Editing a minibinder against a bacterial ferredoxin domain protein

The starting design is a helical minibinder of 69 residues that lays its first two helices against the target, a bacterial (2Fe-2S) ferredoxin domain-containing protein. All structures and binding outcomes here come from computer prediction, and none is an experimental measurement.

Target sequence: MSGVDPRARLEAIARALSIGRAERHVFVCVPSCAKCAPPGAGERAWKHLKKRLKELGLDSPPPRWRGEPLEKLPETPAGTGRVLRTKVDCLRICEQGPIVVVYPDGTWYRGVDEQVMERIVTEHLVAGRPVEEHVFAVAPL

Starting binder sequence: QSHSDDDEDNEQLARGVGWIAANGIEEILEPLLDQVKRSGNPELIAAALAMAARRGPRALERVVRMLRS

Predicted structure:
């Protein structure tokens, strides 16, 4: 007889299977035009995103559970699911940049400097809470 | 003579094209393909087509249609 709470066991299995953690894709607009965003802000936000996804292990597919005993599984952080990222030079929104969109959520962000990007990583990508004060549109897939 | 960062950015752009084409997000796909076309880089164009093809025939069709326009 297992001494583990049955619901907690199913929750651990769900994390191991990455249930609800679809592959996500972040597009970061780094325009050359100075009036689209403050100079250099897009490039700094882009580099920060790449660094943080690597540090958190989000830029690689999560380990695939193959029925191993749950006691031996590595801890899978919240927001598990590979996060792809693409740097682009134009999303046809040429003001209040840097502009970022997160898919499949379809959450569009304005003014994404390095500090806002860090909040997107920790609050949105990891914890599932969009950074609402920077959101200007939501168009889920 | 560019260094490897430009090649990495092009690889990511090609992957992004394939991903967006697979999901049918035409409002993003169009500006991405404009960027690919502006590059004048046949290797980047080929990579974008390859990434779309790996995603399936519908993704490839979308990319081909927009490159021809």
């Amino acid at each position: 007889m297992s001494g583990v709470d049955p619901r907690a066991r199913l929750e651990a299995i769900a994390r191991a299977l990455s249930i609800g953690r679809a592959e996500r894709h972040v597009f970061v607009c780094v325009p050359s035009c100075a009036k689209c965003a403050p100079p250099g802000a897009g490039e700094r936000a882009w580099k920060h995103l790449k660094k943080r996804l690597k540090e958190l292990g989000l830029d690689s597919p999560p380990p695939r559970w193959r029925g191993e005993p749950l006691e031996k599984l590595p801890e899978t952080p919240a927001g598990t699911g590979r996060v792809l990222r693409t740097k682009v030079d134009c999303l046809r929104i040429c003001e209040q940049g840097p502009i970022v969109v997160v898919y499949p959520d379809g959450t569009w962000y304005r003014g994404v400097d390095e500090q806002v990007m860090e909040r997107i990583v920790t609050e949105h990508l990891v914890a599932g809470r969009p950074v609402e004060e920077h959101v200007f549109a939501v168009a889920p897939l | 003579q560019s260094h490897s960062d430009d090649d990495e950015d092009n690889e990511q752009l090609a992957r992004g094209v394939g991903w967006i084409a697979a999901n049918g997000i035409e409002e993003i796909l169009e500006p991405l393909l404009d960027q690919v076309k502006r590059s004048g880089n046949p290797e980047l164009i080929a990579a974008a087509l390859a990434m779309a093809a790996r995603r399936g025939p519908r993704a490839l069709e979308r990319v081909v249609r927009m490159l021809r326009s």

In the middle of the interface, binder Trp19, Ile20, Ile25, Ile28 and Leu32 cover a largely hydrophobic target surface that includes Phe27, Val88, Leu91, Tyr103, Trp108 and Leu141. Polar contacts flank it. On helix 1, binder Asp9 pairs with target Lys87, and binder Gln12 hydrogen-bonds to target Arg85. On helix 2, binder Glu30 and Asp34 pair with target Arg92, and binder Arg38 with target Asp89. Every edit is to the binder, and each mutant is built from, and compared with, the best design so far.

1. Q: What does Q12D, in helix 1, do to the starting design? A: Predicted binding is stronger. Like the glutamine, Asp12 lies against target Arg85 and makes a backbone hydrogen bond with target Thr86, but the hydrogen bond to Arg85 becomes a salt bridge. Binder Asp9 also gains contact with target Trp46. A negative charge probably suits this area because it is rich in arginine and lysine. The edit is carried forward, and this mutant is the best design so far.

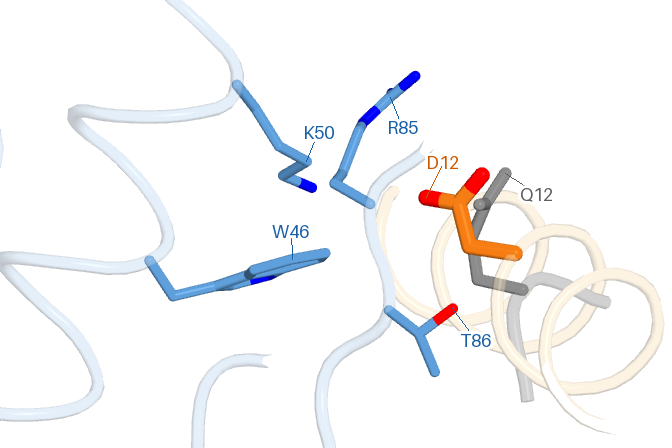
Q12D beside target Trp46, Lys50, Arg85 and Thr86, with the old side chain gray, the new one orange and target residues blue. The close-ups each come from a single predicted structure, whose polar contacts are dashed; some don't hold up in repeat predictions, and the text doesn't count them.

2. Q: How do D9Y and I20E, both in helix 1, fare together? A: The mutant ranks far lower, and the model cannot place it reliably on the target. Binder Asp9 had formed salt bridges with target Lys50 and Lys87, and had both hydrogen-bonded to and rested on target Trp46. Binder Ile20 had touched target Phe27. Tyrosine cannot replace the charge pairing, and glutamate brings a charge to a nonpolar spot, so either edit could be responsible. Neither is kept.

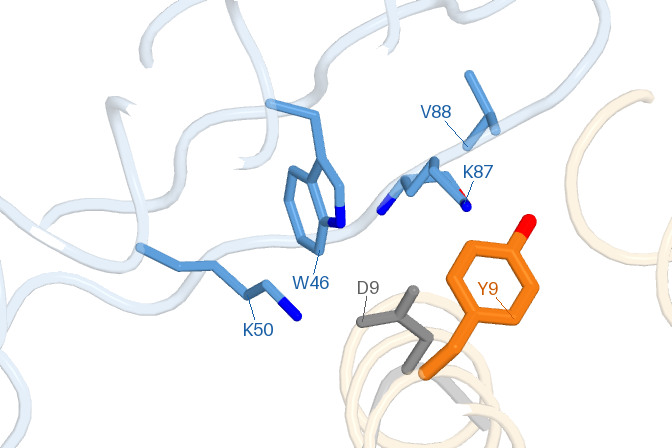
D9Y laid onto the earlier design's pose, with target Trp46, Lys50, Lys87 and Val88.

3. Q: What follows from Q1P, at the binder's N-terminus, with W19Y in helix 1? A: Predicted binding is about the same. Position 1 has no lasting contact with the target either way. Tyr19 keeps tryptophan's contacts with target His25, Phe27, Tyr103 and Leu141 but no longer reaches Leu84. Binder Leu13 and Ile20 gain contact with target Thr86 and Tyr103 respectively, while binder Arg15 leaves Leu84 and binder Ile28 leaves Phe27. The smaller ring seems to do most of the same work. The edits are not adopted.

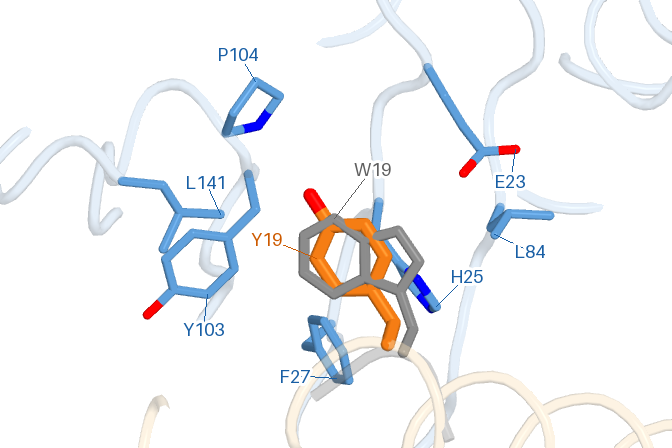
W19Y among target His25, Phe27, Leu84, Tyr103 and Leu141.

4. Q: How does helix 2 respond to E30D and R38W? A: The pair is expected to reduce affinity. Asp30 preserves both the packing and the salt bridge with target Arg92, which binder Pro31 now touches too. Trp38, however, gives up the salt bridge to target Asp89 and finds no stable contact in its place. That lost charge pair is the likelier cause, although the edits are not tested separately. Both are dropped.

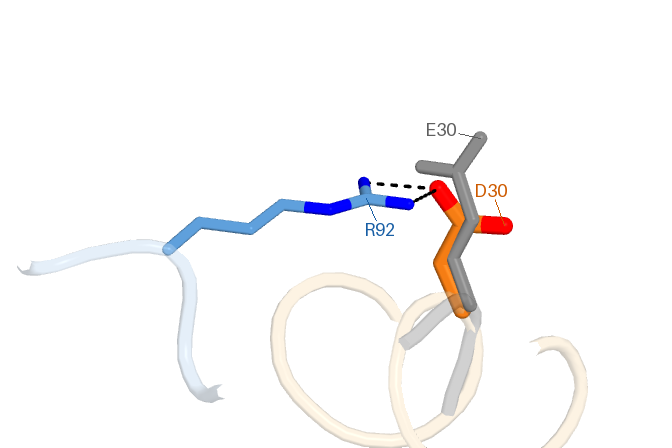
E30D next to target Arg92.

5. Q: What happens when D9V and L13V put two valines into helix 1? A: Predicted binding is much weaker, and the binder shifts on the target. Val9 only grazes target Lys87, losing aspartate's salt bridges and its hold on target Trp46. Val13, like the leucine, just brushes target Thr86 and Lys87. The contacts point to the loss of Asp9, though valine's poor helix propensity could add to the cost at both sites. The best design so far is unchanged.

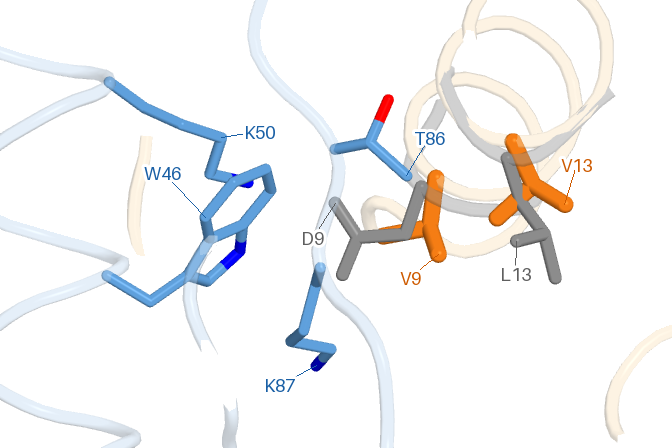
D9V and L13V with target Trp46, Lys50, Thr86 and Lys87.

6. Q: What is the effect of D12R in helix 1 combined with E30Y in helix 2? A: They are predicted to diminish binding sharply, and no dependable bound structure emerges. Each edit removes an acid that had paired with a target arginine: Asp12 with Arg85, and Glu30 with Arg92. Arg12 would also set a positive charge beside Arg85. Both changes plausibly hurt, but their shares cannot be separated. The mutant is set aside.

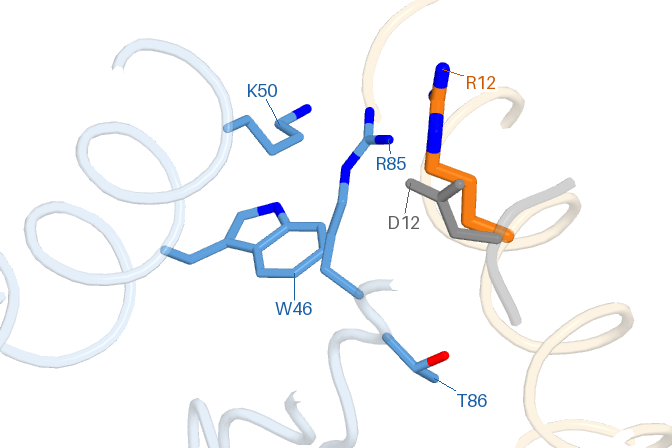
D12R laid onto the earlier design's pose, with target Trp46, Lys50, Arg85 and Thr86.

7. Q: Where do the neighboring helix 1 edits D12E and L13Y leave the design? A: It ranks far lower, with its position on the target uncertain. Glutamate retains the charge that Asp12 offered target Arg85, but on a longer side chain. Tyrosine adds a bulky ring where Leu13 had only skimmed target Thr86 and Lys87. A misplaced charge or crowding could explain the result, so it does not show that glutamate alone is unsuitable. Neither edit goes forward.

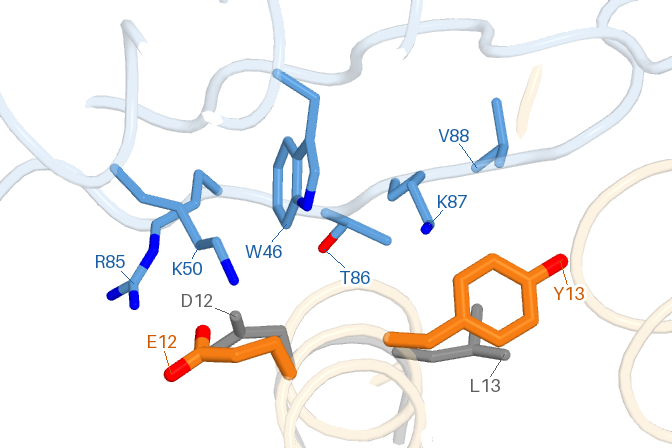
D12E and L13Y laid onto the earlier design's pose, near target Arg85, Thr86, Lys87 and Val88.

8. Q: What does D12A do on its own? A: Predicted binding is weaker. Ala12 retains the backbone hydrogen bond with target Thr86 but loses both the salt bridge and the packing with target Arg85. This single edit shows that the aspartate side chain matters to the prediction, most likely through Arg85. Asp12 stays.

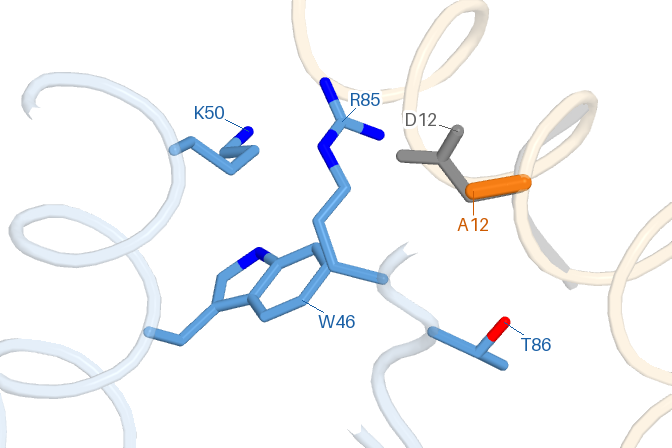
D12A with target Trp46, Lys50, Arg85 and Thr86.

9. Q: How does a mutant with D12Q in helix 1 and L32P in helix 2 compare? A: Its expected affinity is far lower, and the model finds no convincing way to dock it. Gln12 gives up the salt bridge to target Arg85, but the starting design sits on the target with that same residue. Suspicion therefore falls on Pro32, which replaces a leucine resting on target Val88 and, lacking a backbone NH, probably distorts the helix. The edits are discarded.

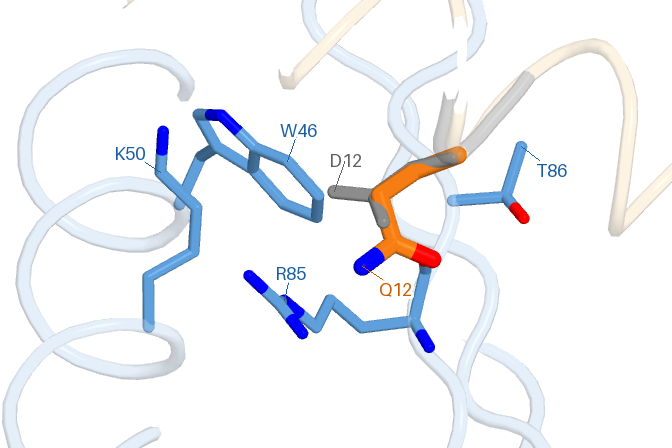
D12Q laid onto the earlier design's pose, with target Trp46, Lys50, Arg85 and Thr86.

10. Q: What comes of L13M in helix 1 together with L32F in helix 2? A: Predicted binding is far weaker, with no trustworthy placement of the binder. Leu13 had been in slight contact with target Thr86 and Lys87, and Leu32 had leaned on target Val88. Both replacements are hydrophobic, so shape is the likelier problem. The phenylalanine ring may not fit, or either edit may disturb the binder's own packing. Both leucines remain.

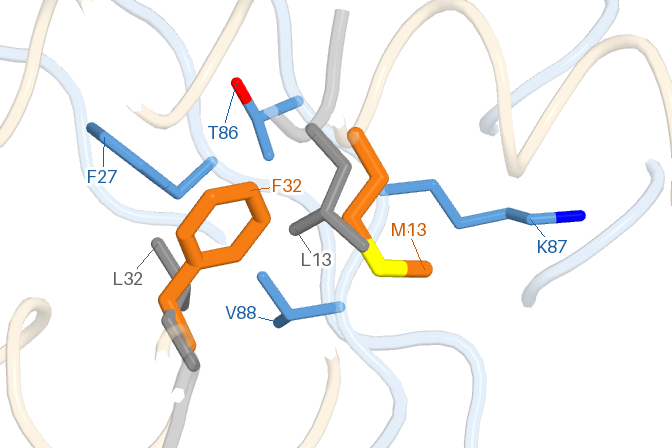
L32F and L13M laid onto the earlier design's pose, with target Phe27, Thr86, Lys87 and Val88.

11. Q: How does W19Y fare alone? A: It ranks about level with the best design so far. Tyr19 again covers target His25, Phe27, Tyr103 and Leu141, while it and binder Arg15 both lose touch with target Leu84. Binder Leu13 picks up target Thr86, and binder Ile20 picks up target Tyr103. Either aromatic ring appears to serve here, and Leu84 looks dispensable. Trp19 is left in place.

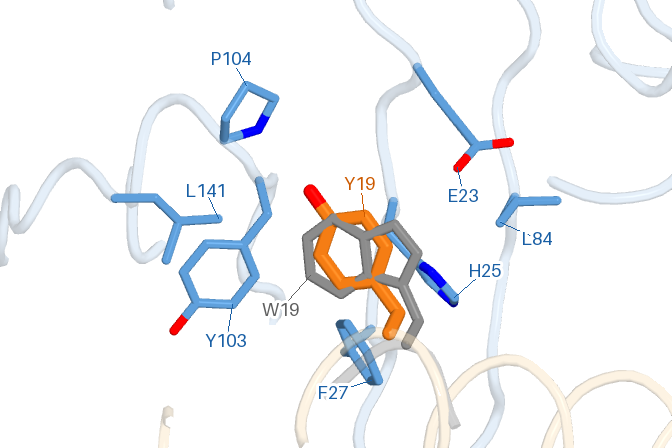
W19Y with target His25, Phe27, Leu84, Tyr103 and Leu141.

12. Q: What does E27H, early in helix 2, change? A: Expected affinity hardly moves. Binder Glu27 had no persistent contact with the target, whereas His27 settles against target Trp108. Ring-to-ring contact is chemically reasonable, but this one may be too peripheral to count for much. The edit is not retained.

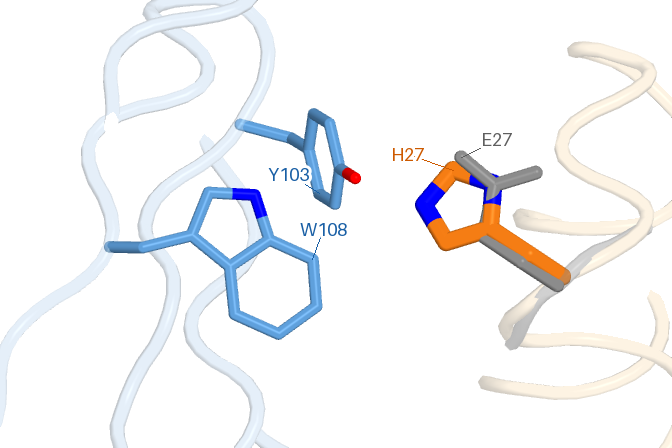
E27H beside target Tyr103 and Trp108.

13. Q: What is the result of L32T in helix 2? A: Predicted binding is essentially unchanged. The smaller, more polar threonine only just reaches target Val88, which leucine had pressed against, and binder Pro31 gains contact with target Cys90. Close packing on Val88 thus seems unnecessary. The earlier proline and phenylalanine mutants more likely suffered from distortion, crowding or their partner edits. Leu32 stays.

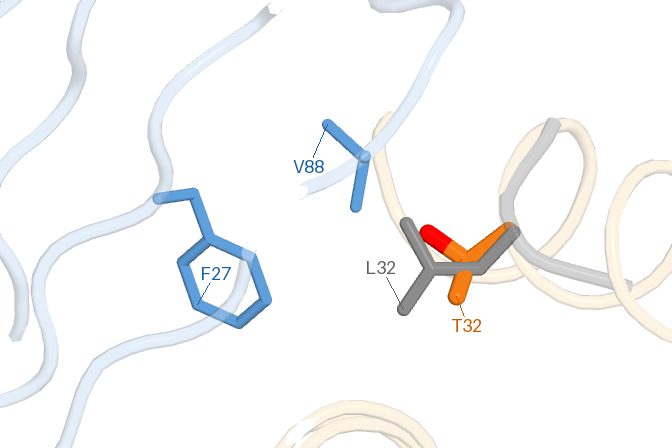
L32T near target Phe27 and Val88.

14. Q: How does I20L, in helix 1, compare? A: The mutant ranks about the same. Leu20 touches target Phe27 as isoleucine did, and binder Pro31 gains contact with target Arg92. The two side chains match in size and are both nonpolar, so the branching pattern appears to matter little. The best design so far keeps Ile20.

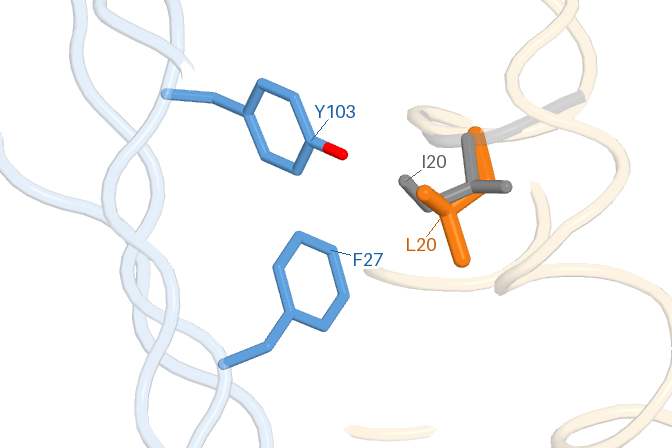
I20L near target Phe27 and Tyr103.

15. Q: What do D9Y and W19I do together in helix 1? A: They are expected to reduce affinity greatly, and the bound arrangement becomes uncertain. Tyr9 removes the acid that paired with target Lys50 and Lys87. Ile19 removes the broad ring that spanned target His25, Phe27, Leu84, Tyr103 and Leu141. Every mutant lacking Asp9 has ranked far lower, so this one cannot show what isoleucine alone would cost. Both edits are left behind.

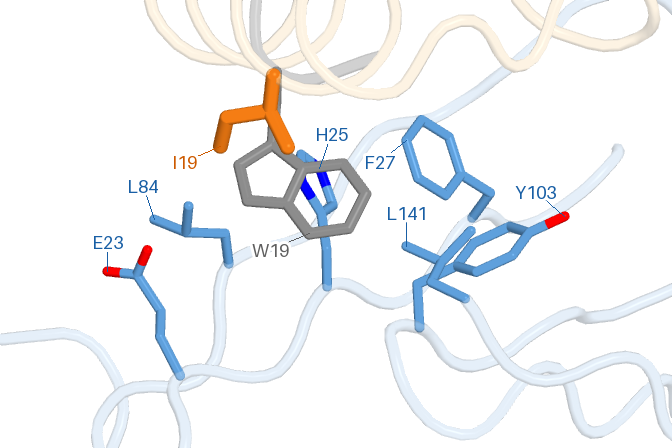
W19I laid onto the earlier design's pose, with target His25, Phe27, Leu84, Tyr103 and Leu141.

16. Q: What happens when W19Y is paired with its helix 1 neighbor I20A? A: The combination is predicted to boost binding. Tyr19 holds target His25, Phe27, Tyr103 and Leu141, and contact with target Leu84 is again lost. Ala20 gives up isoleucine's contact with Phe27 and makes no regular contact of its own, while binder Glu27 comes to rest on target Trp108. Since W19Y alone is neutral, I20A makes the difference, at least alongside Tyr19. The contacts do not readily explain why, though a smaller, helix-favoring residue may let the binder settle better. Both edits are kept.

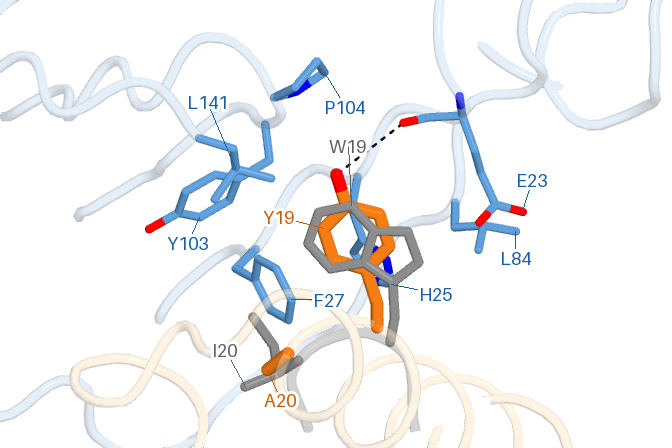
W19Y and I20A with target His25, Phe27, Leu84, Tyr103 and Leu141.

This last mutant is the best design overall. It carries Q12D, W19Y and I20A, its interface is modelled with confidence, and its predicted binding is far stronger than the starting design's.

Final binder sequence: QSHSDDDEDNEDLARGVGYAAANGIEEILEPLLDQVKRSGNPELIAAALAMAARRGPRALERVVRMLRS

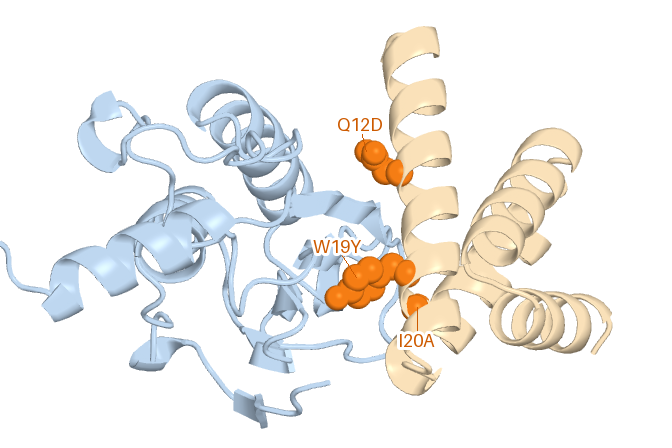
The whole final complex, with the target pale blue, the binder pale orange and the side chains that differ from the start as orange spheres.

Against this target, the predictions favor acids on helix 1 facing target Lys50, Arg85 and Lys87. The clearest case is binder Asp12, which outranks both glutamine and alanine. Asp9 also looks important, though it is only ever replaced alongside another edit, and Glu8 joins them in the final model by pairing with Lys50 and Arg85.

At the hydrophobic center, the predictions favor an aromatic ring at binder position 19 over target His25, Phe27, Tyr103 and Leu141, with a small alanine at position 20 when that ring is tyrosine. Binder Ile25 and Ile28, which are never edited, supply further nonpolar cover, with Ile28 reaching target Leu91 and Trp108. Position 32 accepts leucine or threonine. Along helix 2, the favored design keeps acids at 30 and 34 for target Arg92, and Gln35 and Arg38 for target Asp89.

The predictions argue against stripping these charge pairs or putting proline inside helix 2. On the less certain evidence of paired edits, they also disfavor a positive charge at 12, an acid at 20 and bulky rings at 13 or 32.